Engineer: How does a nanobody grip a site where hydrophobic side chains lie among charged groups and exposed backbone? The target is a glutaredoxin domain-containing protein from Candidatus Omnitrophica bacterium 4484_70.2.

Target: MTNLKKDIYLKLMEEIILFSGEGCPACDEVKKHLKNPSRIKIVDVTKDEDYARLAFENDILAIPTVAIKTSDGIKKCELKFEGNTVKAKCGNKEIIL

Starting nanobody: EVQLVESGGGLVQAGGSLRLSCAASGSISSGAFMGWYRQAPGKQRVVVASIRLDGVTFYSNSVKGRFTISRDNAKNTVYLQMNSLKPEDTAVYYCWLMQPGTPPYWGQGTQVTVSS

Analyst: It has to cover the greasy surface while leaving polar groups with partners. All structures and binding outcomes here are computed predictions, not measurements. Numbering runs sequentially along each chain, without an antibody scheme. Mutations are always in the binder, and each variant faces the reference, the best design so far.

Engineer: So if I introduce methionine in place of Phe33 and isoleucine in place of Val56, does binding go down?

Analyst: Yes, predicted binding drops sharply. Phe33 in CDR1 rests on target Val45 and Ala52, whereas methionine only grazes Val45. Position 56 in CDR2 still meets target Glu49, so the missing ring is the likelier cause.

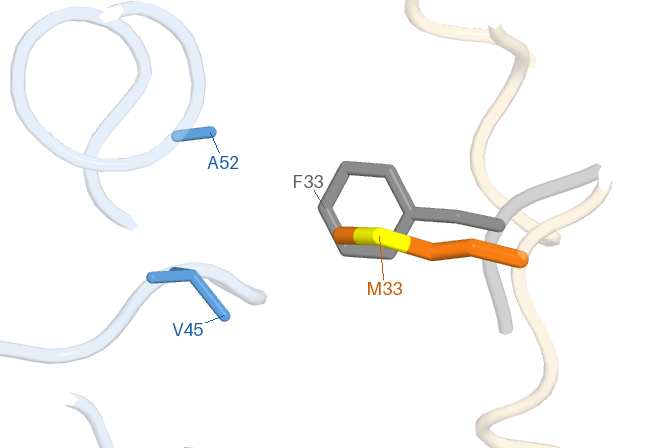
Methionine (orange) in place of Phe33 (gray), with target Val45 and Ala52 (blue). Dashes in these pictures mark polar contacts in a single prediction; the discussion ignores those that don't recur across predictions.

Engineer: Does tryptophan in place of Phe33, with isoleucine in place of Pro104, weaken the interaction?

Analyst: Yes, the modelled interaction weakens greatly, and no reliable pose emerges. Tryptophan may be too bulky beside target Val45 and Ala52, or CDR3 may need its rigid proline against target Leu61.

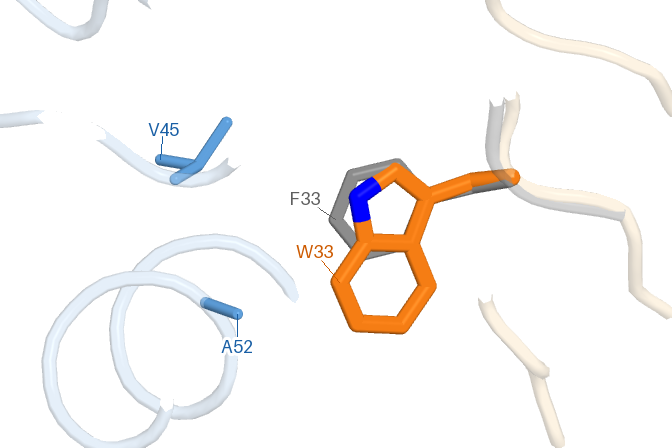
Tryptophan in place of Phe33, overlaid on the reference pose, with target Val45 and Ala52.

Engineer: Would a variant with tyrosine in place of both Leu53 and Pro100 outcompete the reference?

Analyst: Yes, it is predicted to, and it becomes the reference. Tyr100 in CDR3 keeps proline's contacts with target Cys24 and Ile63 and reaches Gly23 too. Tyr53 in CDR2 makes no consistent contact here. Wider coverage may help, but neither mutation is tested alone.

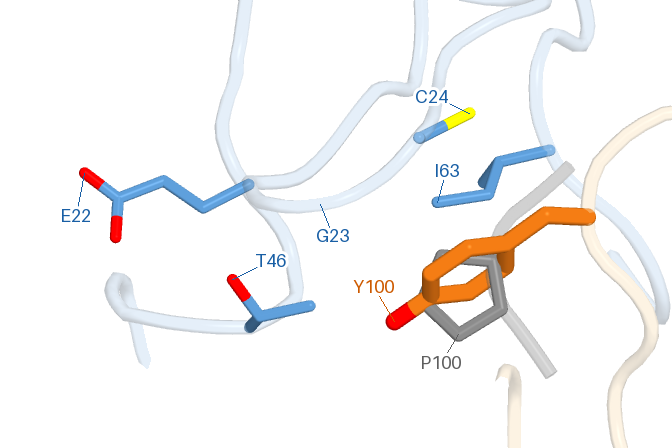
Tyrosine in place of Pro100, with target Gly23, Cys24 and Ile63.

Engineer: With methionine in place of Trp96 and phenylalanine in place of Met98, does the binder attach better?

Analyst: No, it is expected to attach far less well, and its placement becomes uncertain. Both original CDR3 residues cover target Leu61, with Met98 extending to target Ala62 and Ile63. The replacements are also hydrophobic, which suggests that shape matters.

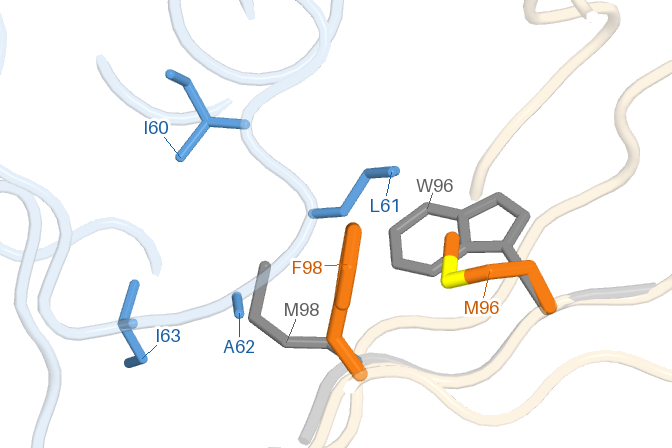
Methionine in place of Trp96 and phenylalanine in place of Met98, overlaid on the reference pose, with target Leu61 to Ile63.

Engineer: Do glutamate in place of Phe33 and phenylalanine in place of Ser50 make it stick better?

Analyst: No, computed binding is much worse, with no dependable pose. Glutamate would bring charge against nonpolar target Val45 and Ala52, while a ring could crowd the spot where CDR2's Ser50 meets target Phe56.

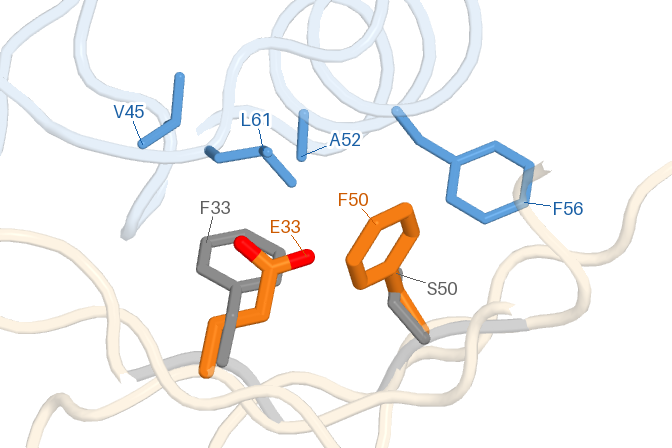
Glutamate in place of Phe33 and phenylalanine in place of Ser50, overlaid on the reference pose, with target Val45, Ala52 and Phe56.

Engineer: Is alanine in place of both Ser50 and Gly101 a gain or a loss?

Analyst: Seemingly a large loss in predicted binding. Ala50 still meets target Phe56, and Ala101 in CDR3 keeps the backbone-to-backbone hydrogen bond with target Ile63. Binder Phe58 loses target Glu49, but the contacts hardly explain such a drop.

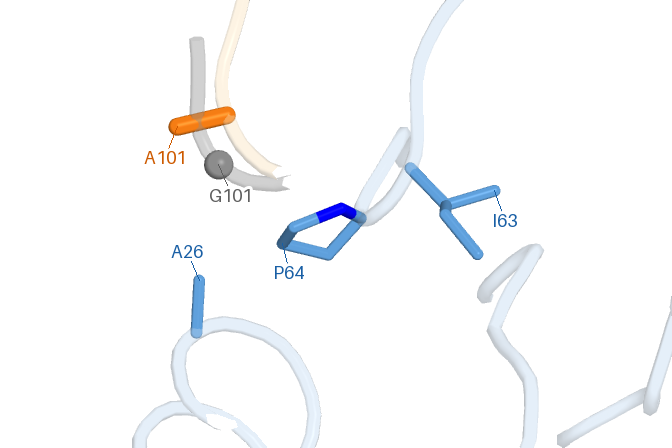
Alanine in place of Gly101, with target Ala26, Ile63 and Pro64.

Engineer: If I pair alanine in place of Ser50 with glutamate in place of Gly101, does binding go down?

Analyst: Yes, it drops steeply in the prediction. Ala50 retains target Phe56, but Glu101 loses the backbone bond and only brushes target Ala62 and Ile63, though binder Thr102 settles against that alanine. Glycine may suit this close approach, but Ala50 could contribute to both losses.

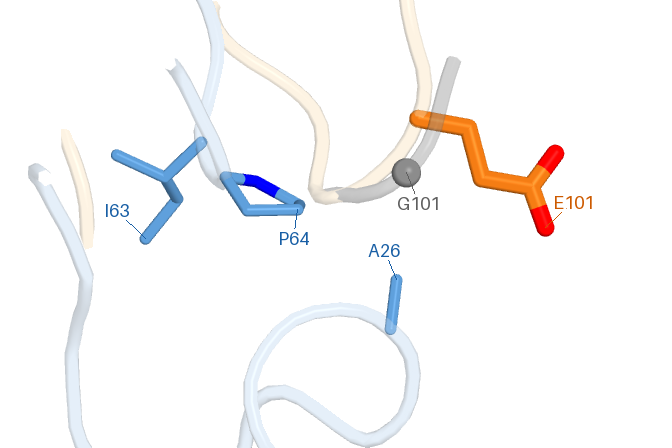
Glutamate in place of Gly101, with target Ala26, Ile63 and Pro64.

Engineer: Does leucine in place of both Phe58 and Tyr100 weaken the interaction?

Analyst: Yes, severely, as modelled. Phe58 in CDR2 spans the target helix at Glu49, Ala52, Arg53 and Phe56, and the smaller leucine misses Glu49. Leu100 trades target Gly23 for Thr46, and binder Arg52 loses its bond to the target's Asp48 backbone.

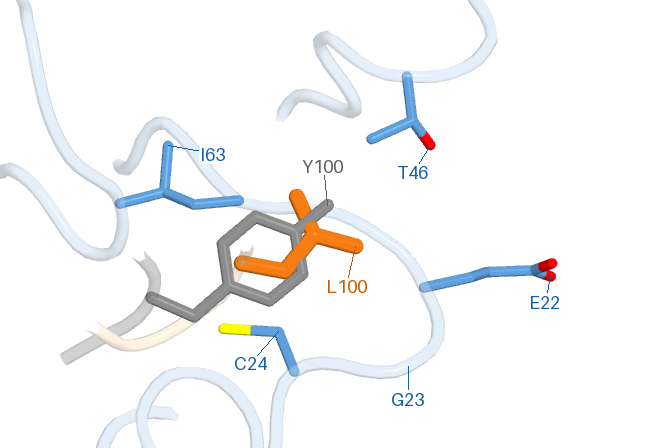
Leucine in place of Tyr100, with target Gly23, Cys24, Thr46 and Ile63.

Engineer: Would phenylalanine in place of Tyr100, with threonine in place of Gly101, outcompete the reference?

Analyst: No, that variant is predicted to lose. Phe100 exchanges target Gly23 for Thr46, while Thr101 gives up the bond to target Ile63 and finds no lasting contact. Its branched side chain may hinder backbone pairing.

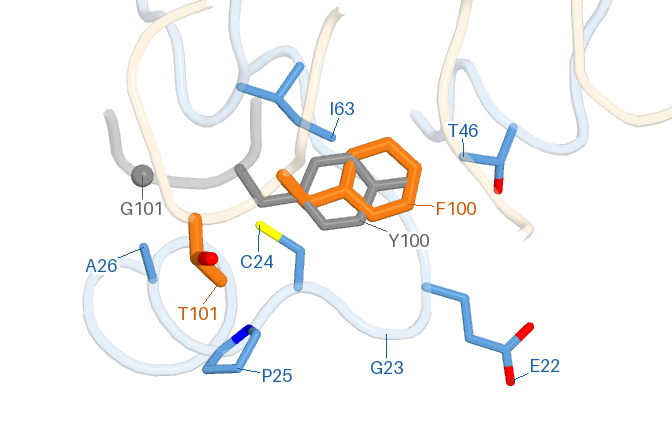
Phenylalanine in place of Tyr100 and threonine in place of Gly101, with target Gly23, Cys24 and Ile63.

Engineer: With glycine in place of Ser50 and glutamate in place of Arg52, does it attach better?

Analyst: No, modelled attachment is far poorer, without a trustworthy pose. Arg52 in CDR2 donates hydrogen bonds to the backbone of target Val45 and Asp48. Glutamate's side chain cannot, and nearby target acids may repel it. Glycine also removes the side chain facing target Phe56.

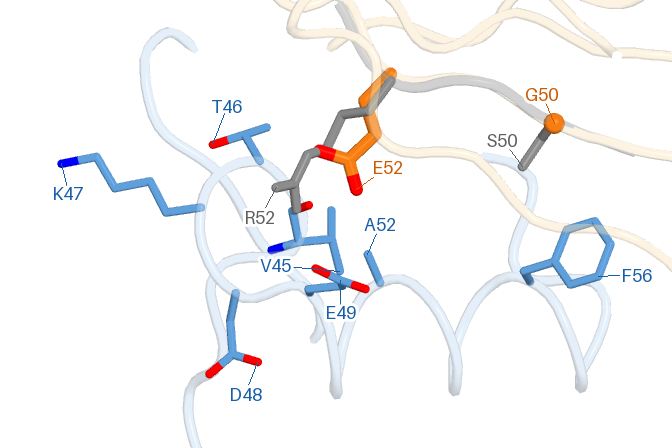
Glycine in place of Ser50 and glutamate in place of Arg52, overlaid on the reference pose, with target Val45, Asp48 and Phe56.

Engineer: Does valine in place of both Phe33 and Ser50 make it stick better?

Analyst: No, predicted binding is much worse, and the pose is unresolved. Valine may be too short to reach target Val45 and Ala52 from position 33, or awkwardly branched beside target Phe56 at position 50.

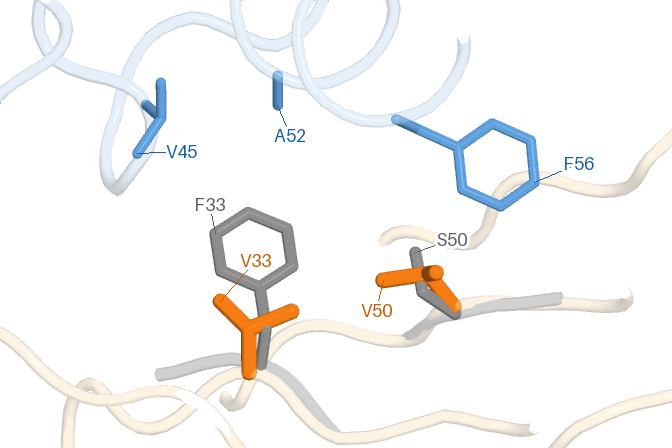
Valine in place of Phe33 and Ser50, overlaid on the reference pose, with target Val45, Ala52 and Phe56.

Engineer: Is threonine in place of Ile28, with valine in place of Ala32, a gain or a loss?

Analyst: Seemingly a gain in computed binding, and both CDR1 mutations join the reference. Position 28 still has no regular contact, and position 32 still skims target Thr46. Binder Tyr100 gains a hydrogen bond to the target's Glu22 backbone, so the benefit may be indirect.

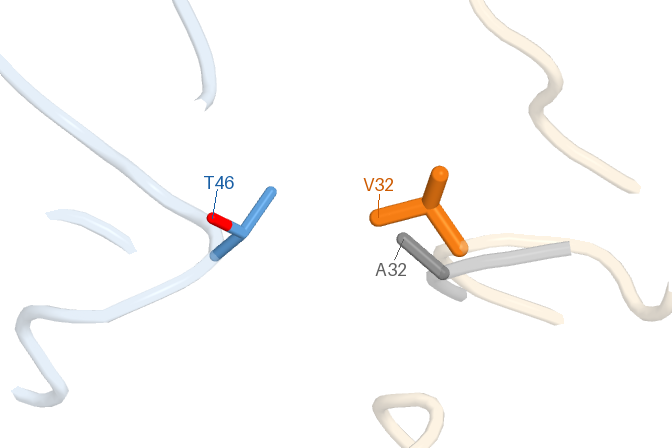
Valine in place of Ala32, with target Thr46.

Engineer: If I introduce tyrosine in place of Ser50 and proline in place of Val56, does binding go down?

Analyst: Yes, it is expected to drop. Tyr50 keeps target Phe56 and bonds to the target's Arg53 backbone, but Pro56 scarcely reaches target Glu49. In the binder's framework, Tyr37 loses its bond to target Asp59 and Val47 leaves target Phe56. New contacts apparently fail to compensate.

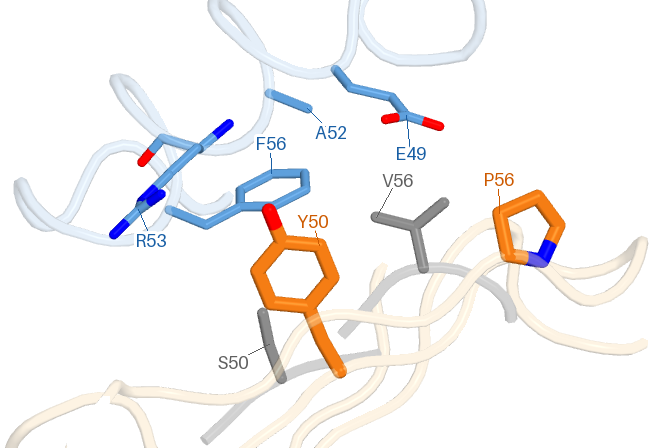
Tyrosine in place of Ser50 and proline in place of Val56, with target Glu49, Arg53 and Phe56.

Engineer: Do glutamate in place of Arg52 and lysine in place of Thr102 weaken the interaction?

Analyst: Yes, the predicted interaction weakens greatly. Glu52 still touches target Thr46 but loses the backbone bonds to target Val45 and Asp48. Position 102 in CDR3 only grazes target Ala62 either way, making the charge reversal the stronger suspect.

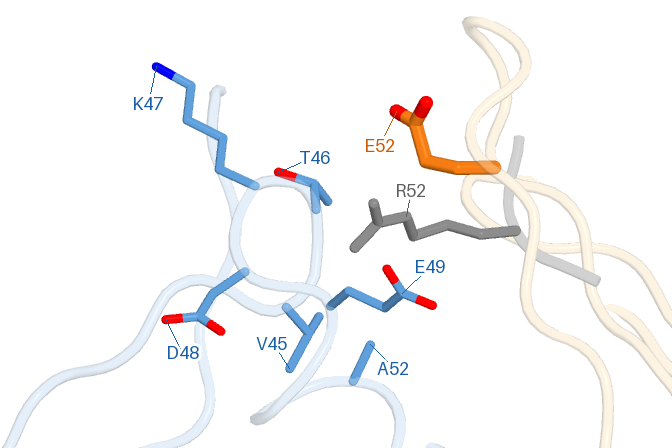
Glutamate in place of Arg52, with target Val45, Thr46 and Asp48.

Engineer: Would proline in place of Val56, with tyrosine in place of Phe58, outcompete the reference?

Analyst: No, it is predicted to lose badly. Pro56 leaves target Glu49, and Tyr58 hydrogen-bonds to target Glu57 while abandoning Glu49 and Ala52. Binder Arg45 gains a salt bridge to target Asp59, but binder Tyr37 and Arg52 lose bonds to target Asp59 and Val45, respectively. The interface seems to shift unfavorably.

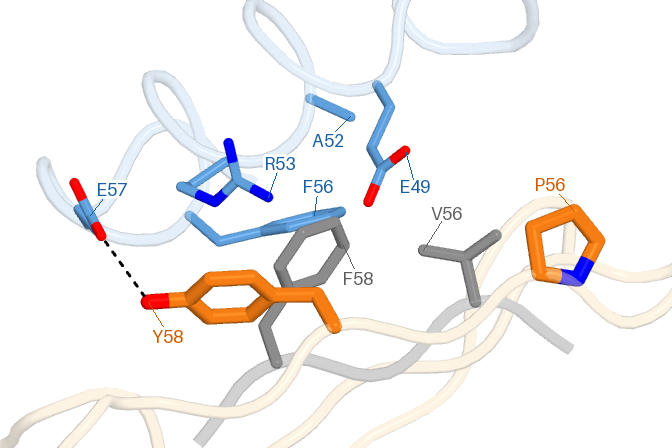
Proline in place of Val56 and tyrosine in place of Phe58, with target Glu49, Phe56 and Glu57.

Engineer: With leucine in place of Phe58 and aspartate in place of Tyr100, does it attach better?

Analyst: No, computed attachment is far weaker, with no convincing pose. Leucine probably covers less of the helix, and short, charged aspartate seems ill suited to target Cys24 and Ile63.

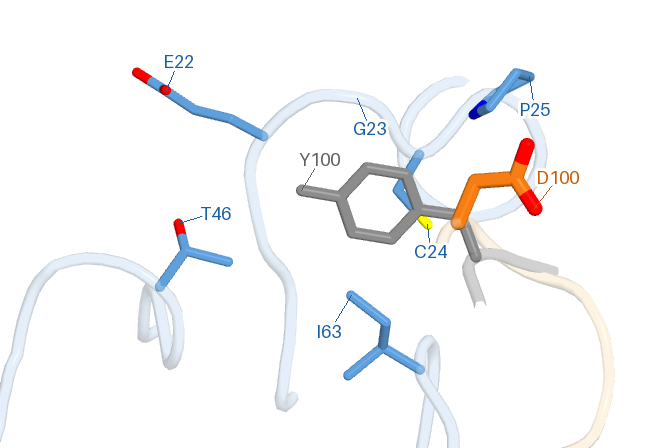
Aspartate in place of Tyr100, overlaid on the reference pose, with target Glu22, Cys24 and Ile63.

Engineer: Do alanine in place of Gln99 and proline in place of Tyr100 make it stick better?

Analyst: No, predicted binding stays roughly level, so the reference stands. Ala99 loses a glancing contact with target Ile63. Pro100 covers target Gly23, Cys24 and Ile63 but forfeits Thr46 and the Glu22 bond. Gains elsewhere, including a bond from binder Trp96 to the target's Leu61 backbone, may compensate.

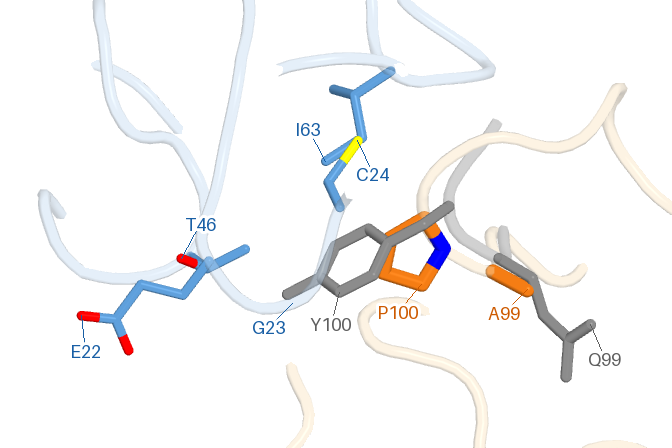
Alanine in place of Gln99 and proline in place of Tyr100, with target Glu22, Cys24 and Ile63.

Engineer: Which design comes out best?

Analyst: The one carrying Thr28, Val32, Tyr53 and Tyr100, which is predicted to bind better than the start. In its confidently modelled interface, Tyr53 also lies against target Thr46 and hydrogen-bonds to its backbone.

Final nanobody: EVQLVESGGGLVQAGGSLRLSCAASGSTSSGVFMGWYRQAPGKQRVVVASIRYDGVTFYSNSVKGRFTISRDNAKNTVYLQMNSLKPEDTAVYYCWLMQYGTPPYWGQGTQVTVSS

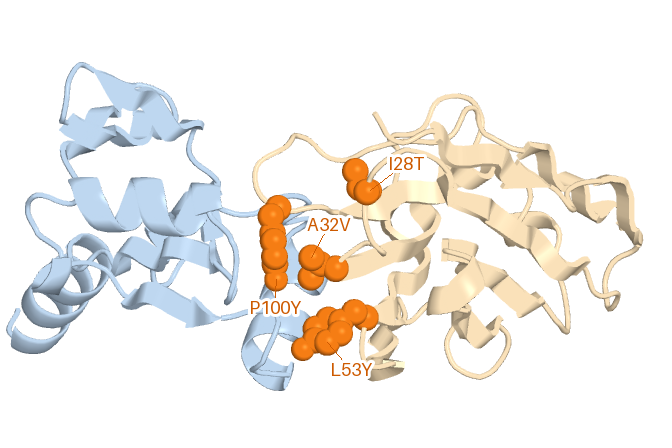
The final complex, with the target pale blue, the binder pale orange and side chains that differ from the start as orange spheres.

Engineer: What does this target want from a binder?

Analyst: The predictions favor phenylalanine at binder position 33, against target Val45 and Ala52, and at 58, along the helix. They favor arginine at 52 and glycine at 101 for bonding to target backbone. Binder Trp96 and Met98 cover target Leu61 alongside Tyr37, Pro104 and Trp106. Position 100 accommodates tyrosine or, alongside Ala99, proline, while Ser50 and Val56 seem best retained.

Because the mutations come in pairs, these preferences are inferences. They argue against acids at binder positions 33, 52, 100 and 101, resizing the central aromatic residues, and accepting new hydrogen bonds at the expense of established packing.